The starting design is a 126-residue nanobody that sits with its CDR2 and CDR3 against a largely helical surface of the target, a bacterial GIY-YIG domain-containing protein. All structures and binding changes described here are computed predictions, not measurements.

Target sequence: MPNNERATAENLHHVYILKCSDGKSYTGCTNNLSNRLARHRKGQVHFTKSRLPVELITYITFNDKYKAYQFEKYLKSGSGRAFMNKRLI

Starting nanobody, numbered sequentially rather than by an antibody scheme: QVQLVESGGGPVEAGGSLRLSCAASGRNIDNYAIAWFRQAPGKEREFLSVLLWKFDIVSIADSVKGRFTMSRDPAKITVYLQMNGLKPEDTAVYYCAAVKIGSLRFFDSDEDFYDWGQGTQVTVSS

A model of the two together, with the target as the first chain:
């Protein structure tokens, strides 16, 4: 029987965007999107707990964690927010 | 300055496909956004798609989503616009344009882009 080494979801990193109750977005990065969204919805994430409910607008998946972190940082900059508002949400 | 050269335009029958190329040169484009626009006769320049080079992230305009895709070849420093299911209303001059990603403000406006190619004509016959 061949030993299959499969890529796991933990090798992928997701940069995600939420719409919060204040009408503004929240940007995050995670290797487990389902778990991270559950924690947001349970009020277990400090930055969003006072801004519930939250809605996932979109996410982008990277197979390189360094690029995922750089893209999250870009989306939090002035130009990145402009890109996000025009093309991602 | 980034220098941009489009190619791959020409006549095509309705329902057909074309792939446009835009070769970039002149400097490292890692921190650039490269976009496709088109301009039909008598119309304003229309945004089609943008690629953020460093991230390999593409956004396609709703008007052509499902028919057009954008990609890159890092070895050739080239972006592509794959156009499928072409219609006579796709007849236009197609342009690529570039700008540093830190300078983008509107993304779907030609005002954001400083470096432009010469354009390549696409003519779709019925």
């Amino acid at each position: 029987m061949p030993n299959n080494e499969r890529a796991t979801a933990e090798n992928l990193h997701h940069v995600y965007i939420l719409k919060c109750s204040d009408g503004k977005s929240y940007t995050g990065c995670t290797n487990n999107l389902s778990n991270r969204l559950a924690r947001h919805r349970k009020g277990q994430v400090h930055f969003t707990k006072s801004r519930l409910p939250v809605e996932l607008i979109t996410y982008i998946t990277f197979n390189d964690k360094y690029k995922a972190y750089q893209f999250e940082k870009y989306l939090k900059s002035g130009s990145g927010r402009a890109f996000m508002n025009k093309r991602l949400i | 300055q980034v220098q941009l050269v489009e190619s791959g335009g020409g006549p095509v029958e309705a329902g057909g496909s074309l792939r446009l190329s835009c070769a970039a040169s002149g400097r490292n484009i890692d921190n650039y956004a490269i976009a496709w626009f088109r301009q039909a006769p008598g119309k304003e320049r229309e945004f089609l798609s943008v690629l953020l080079w460093k991230f390999d992230i593409v956004s396609i305009a709703d008007s052509v989503k499902g028919r057009f895709t954008m990609s890159r070849d890092p070895a050739k420093i080239t972006v592509y616009l794959q156009m499928n299911g072409l219609k006579p209303e796709d007849t236009a001059v197609y342009y690529c344009a570039a700008v540093k990603i830190g300078s983008l403000r509107f993304f779907d406006s030609d005002e954001d882009f400083y470096d432009w190619g010469q354009g390549t004509q696409v003519t779709v016959s019925s």

In the binder's CDR2, L52 rests on target F83, F55 on target Q70, F71 and Y74, and I57 on target I60, F62, F71 and F83. Target R87 lies against binder F47 and hydrogen-bonds to binder S59 and the backbone of binder I60. In CDR3, I101 meets target Y74, F107 meets target F83, and D108 forms a salt bridge with target K86. Framework R72 lies near the like-charged target K67. Every replacement below is in the binder and is made on the running best, initially this design.

Candidate 1 combines I57V in CDR2 with L104E in CDR3 and is predicted to destabilize binding. Valine trims a side chain that reaches four hydrophobic target residues, while glutamate puts a charge where leucine grazes target S79 and A82. The variant cannot be placed reliably on the target, so neither replacement can be singled out. The starting design stays.

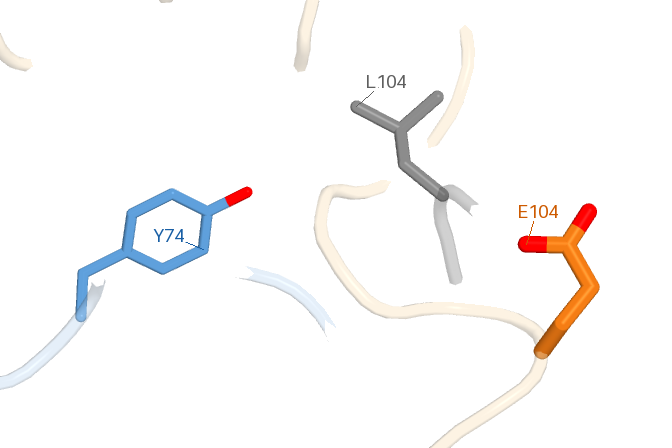
L104E is overlaid on the earlier pose near target Y74, with the old side chain gray, the new one orange and the target blue. Throughout, dashed lines are the polar contacts of just the one model drawn; a bond that most other predictions lack is treated as absent in the text.

Candidate 2, with F106L, F107Y and D108E in CDR3, is modelled as affinity-reducing. F106 has no persistent contact, but tyrosine adds a hydroxyl to the ring against target F83, and glutamate lengthens the side chain paired with target K86. Either could disturb the fit, although the new binding geometry is uncertain. None is kept.

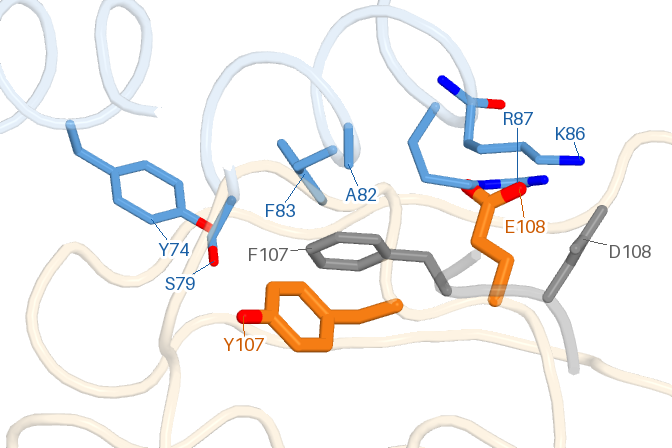
F107Y and D108E are overlaid on the earlier pose near target F83, K86 and R87.

Candidate 3 carries V50I in CDR2 with R105L and F106M in CDR3, and its predicted affinity comes out about even with the running best. Positions 50 and 105 only brush target F83 and A82, respectively, both before and after, and M106 gains a glancing contact with target K86. Such marginal contacts plausibly contribute little, and the starting design is retained.

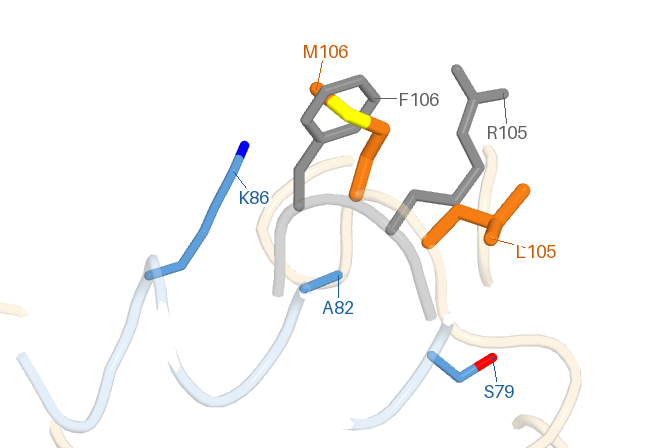
R105L and F106M are shown with target S79, A82 and K86.

Where I101L, R105S and E111K are made in CDR3, in candidate 4, predicted affinity climbs. L101 keeps the packing against target Y74 and adds a backbone hydrogen bond to target S79. S105 forms a main-chain hydrogen bond with the backbone of target F83, and binder L52 now also reaches target Y74. Position 111 has no lasting contact in either form. The loop appears to seat more closely, though no single replacement can be credited. This becomes the running best.

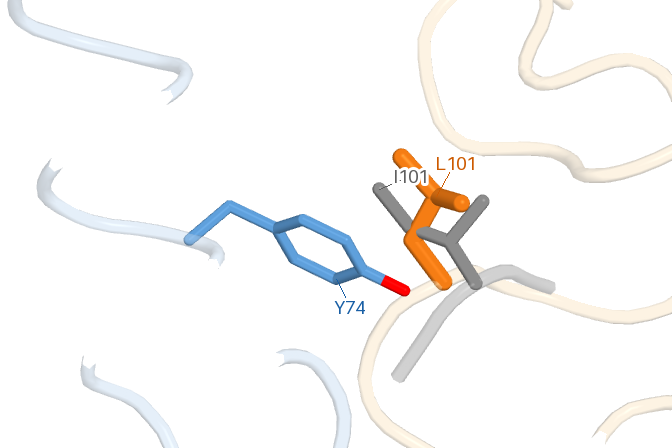
I101L is shown beside target Y74.

Candidate 5 introduces F55P and S59K in CDR2 and is predicted to be strongly destabilizing for binding. Proline removes the ring lying against target Q70, F71 and Y74 and constrains the backbone. Lysine replaces a hydrogen-bond partner of target R87 with a like charge. Both are plausible liabilities, but no dependable pose emerges to separate them, and the pair is discarded.

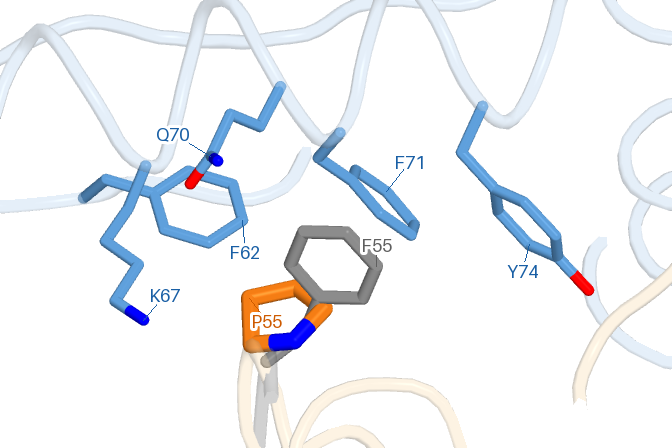
F55P is overlaid on the earlier pose near target Q70, F71 and Y74.

Candidate 6, with L52V in CDR2 and S105F in CDR3, is modelled as sharply affinity-reducing and is dropped. Valine may be too short to span target Y74 and F83 as leucine does, and a bulky ring at 105 may disrupt the backbone hydrogen bond to target F83. The variant's own contacts are unresolved.

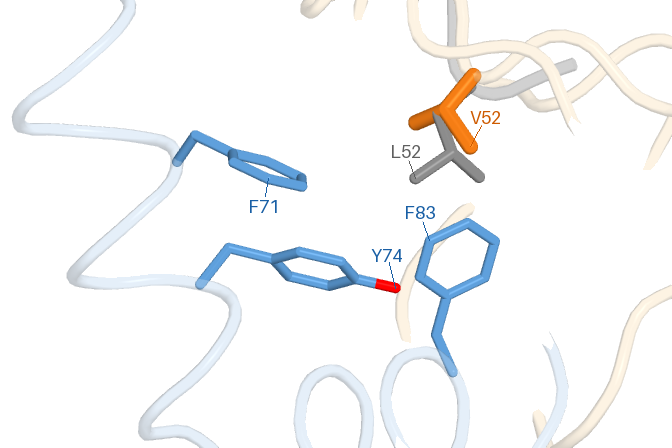
L52V is shown with target F71, Y74 and F83.

Candidate 7 pairs L52V with F55W, and its computed affinity comes out far behind the running best. Both original CDR2 side chains lean on target Y74. Shrinking one while enlarging the other preserves their hydrophobic character but yields no convincing placement, which suggests that shape matters on this aromatic surface. Neither is kept.

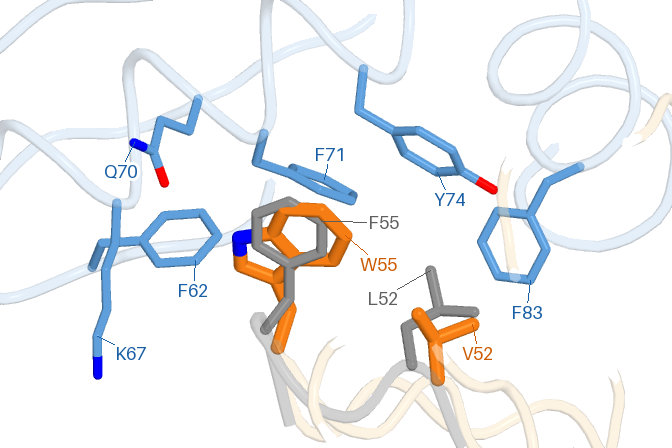
F55W and L52V are shown with target F62, F71, Y74 and F83.

With L52A and F55V, in candidate 8, predicted affinity falls steeply. Both replacements withdraw nonpolar bulk from the patch formed by target F71, Y74 and F83. Lost packing is the likely explanation, although the complex is too uncertain to confirm it. Candidate 4 remains the running best.

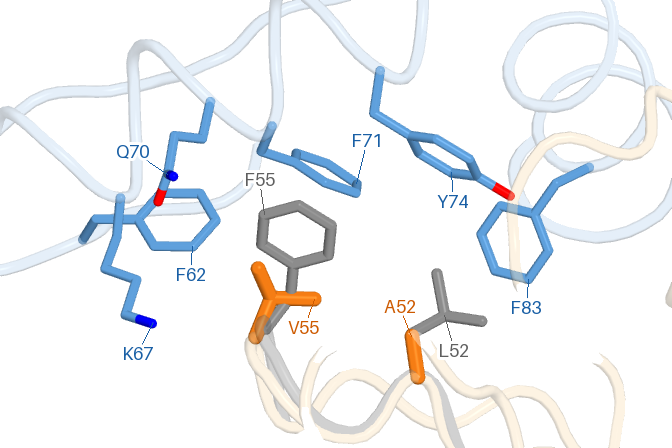
F55V and L52A are overlaid on the earlier pose near target F71, Y74 and F83.

Candidate 9 makes L101I and D112G in CDR3 and is predicted to stabilize binding. The restored isoleucine keeps both the packing on target Y74 and the backbone hydrogen bond to target S79, so that bond does not require leucine. Neither D112 nor G112 holds a steady contact. The contacts therefore do not explain the gain, and both replacements are carried forward.

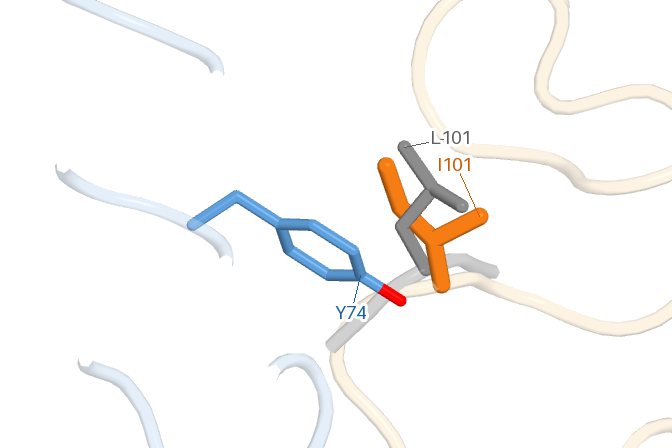
L101I is shown beside target Y74.

Candidate 10, with F55H and S59T in CDR2, is modelled as strongly affinity-reducing and is set aside. Histidine offers target F71 and Y74 a smaller, more polar ring, while threonine adds a methyl group where serine lies against target R87. No reliable geometry is available, but the result fits the preference for phenylalanine suggested by the proline, tryptophan and valine variants.

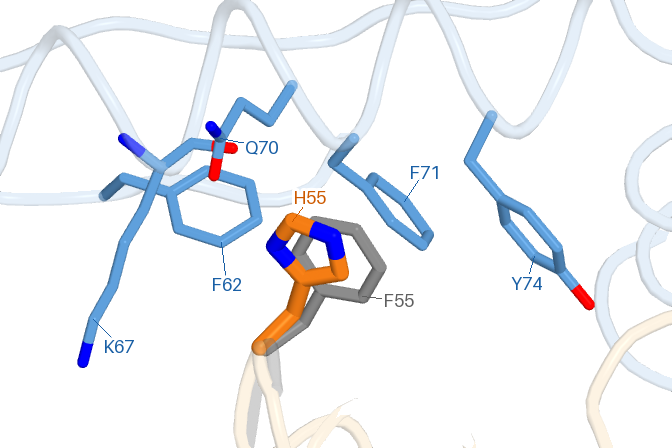
F55H is overlaid on the earlier pose near target Q70, F71 and Y74.

Candidate 11 joins I57V in CDR2 to V99R in CDR3, and its predicted affinity comes out ahead. V57 covers target F62, F71 and F83 just as isoleucine does in the preceding running best, and position 99 makes no persistent contact before or after, leaving the gain unexplained. I57V also appears in candidate 1, so its accompanying replacement or the background evidently matters. This is the new running best.

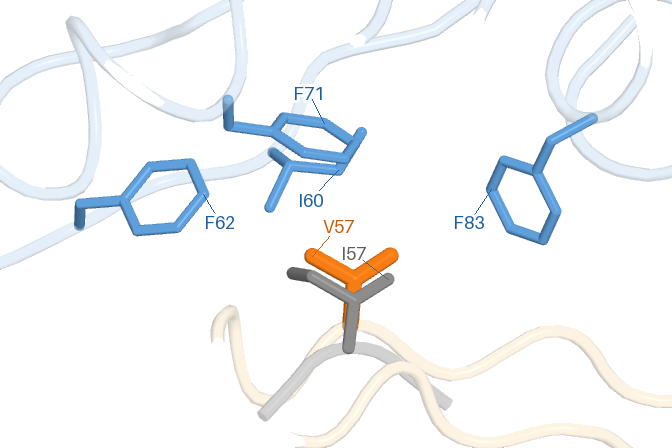
I57V is shown with target I60, F62, F71 and F83.

Where G102H, L104E and S105R are made in CDR3, in candidate 12's place in the series the replacements are instead K54D in CDR2 and F107Y in CDR3, and with these two alone predicted affinity drops sharply. K54 only skims target K67 and Q70, and although aspartate might be expected to complement K67, the pair shows no such benefit. Tyrosine again adds polarity beside target F83, as in candidate 2. Without a trustworthy pose the cause stays open, and neither is kept.

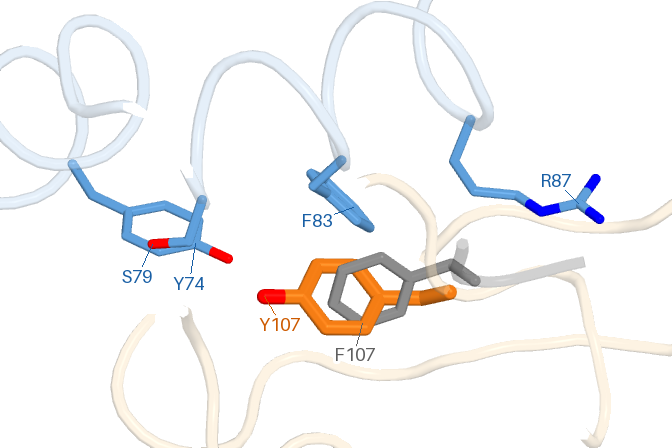
F107Y is overlaid on the earlier pose near target Y74, S79, F83 and R87.

Candidate 13 is the one that carries G102H, L104E and S105R, and it is predicted to stabilize binding. Whereas G102 hardly reaches target S79, H102 packs against target Y74 and makes a backbone hydrogen bond to S79, as binder I101 loses its own. E104 gives up leucine's packing on target G78 and S79, retaining only a light touch on S79. Position 105, by now without a stable contact, gains none on returning to arginine. The added ring against Y74 may outweigh the lost packing, though its effect is not isolated. All three enter the running best.

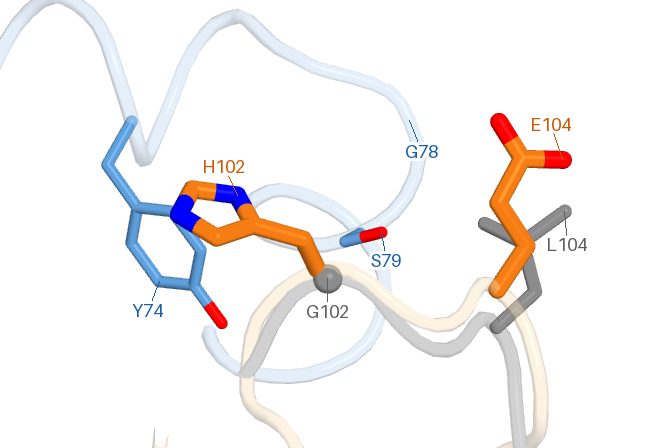
G102H and L104E are shown with target Y74, G78 and S79.

Candidate 14, with S103N and F106G in CDR3, is modelled as roughly affinity-neutral and is not adopted. The backbone hydrogen bond between position 103 and target S79 fades to a slight contact, and position 106 remains disengaged. Neither that bond nor the F106 ring seems essential in this background.

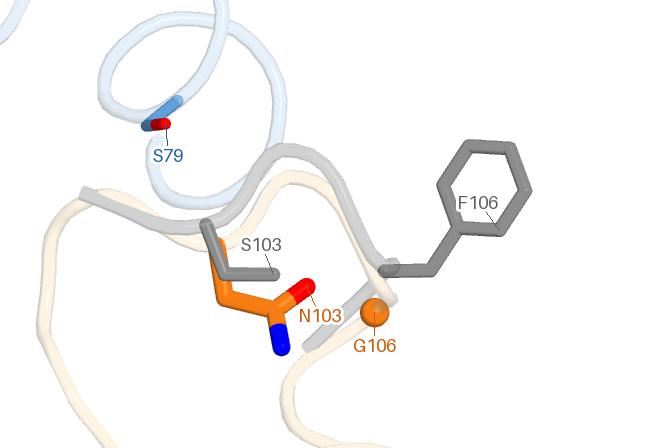
S103N and F106G are shown with target S79.

Candidate 15 combines L52I in CDR2 with F107S in CDR3, and its computed affinity comes out about even. I52 keeps target F83 but loses Y74, and S107 gives up the ring's packing, now on target A82. Meanwhile, binder F55 reaches target F62, and binder S59 and the binder I60 backbone hydrogen-bond to target R87. These gains may offset the losses. The running best is unchanged.

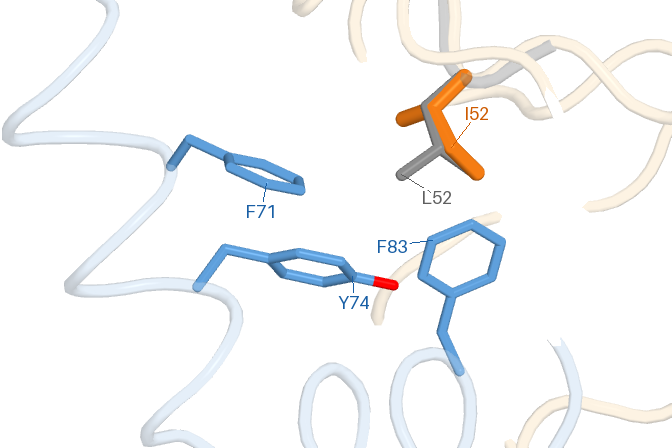
L52I is shown with target F71, Y74 and F83.

With L52Y and F107Y, in candidate 16, predicted affinity falls far below the running best. A large ring at 52 may crowd target Y74 and F83, where leucine fits, while tyrosine at 107 adds a hydroxyl to the ring against target A82. The variant has no well-defined placement, so both explanations are tentative, and it is discarded.

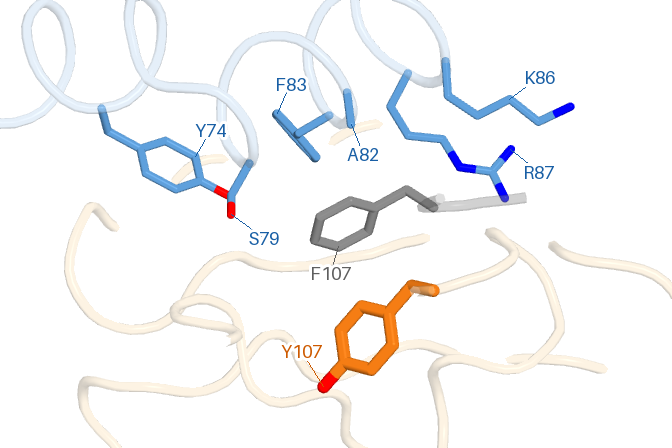
F107Y is overlaid on the earlier pose near target A82, F83 and K86.

The best design overall is candidate 13, which is predicted to bind far better than the start and has a confidently modelled interface. Its net replacements are I57V, V99R, G102H, L104E, E111K and D112G, since positions 101 and 105 have returned to their original residues.

Final sequence: QVQLVESGGGPVEAGGSLRLSCAASGRNIDNYAIAWFRQAPGKEREFLSVLLWKFDVVSIADSVKGRFTMSRDPAKITVYLQMNGLKPEDTAVYYCAARKIHSERFFDSDKGFYDWGQGTQVTVSS

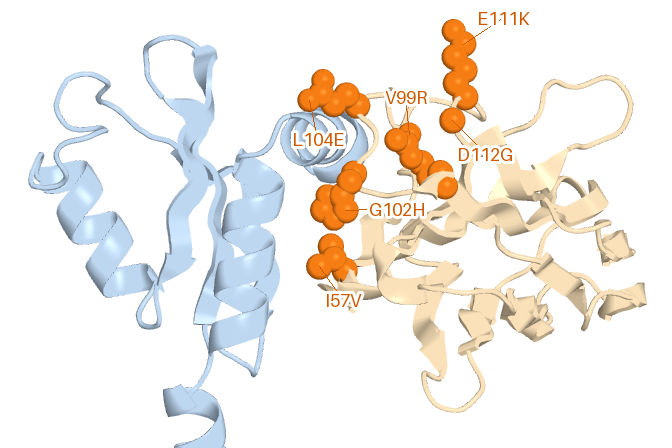
The final complex is shown with the target pale blue, the binder pale orange and side chains that differ from the start as orange spheres.

The predictions favor a binder that covers the target's aromatic surface with closely fitted hydrophobic side chains from CDR2. This means phenylalanine at 55 against target K67, Q70, F71 and Y74, leucine at 52 against target Y74 and F83, and valine or isoleucine at 57 against target I60, F62 and F71. Isoleucine at 52 is tolerated alongside F107S. Binder F47, V50 and a small polar S59 pack around target R87, with the serine hydrogen-bonding to its backbone.

In CDR3, the predictions favor isoleucine or leucine at 101 and histidine at 102 against target Y74, together with backbone hydrogen bonds to target S79. Phenylalanine at 107 rests on target A82 but appears less critical. R99, K111 and G112 accompany predicted gains without steady target contacts, so their individual roles are unknown.

The models argue against replacing F55, against alanine, valine or tyrosine at 52, and against tyrosine at 107. Every candidate carrying one of these loses predicted affinity, although each is tested only in combination with other replacements.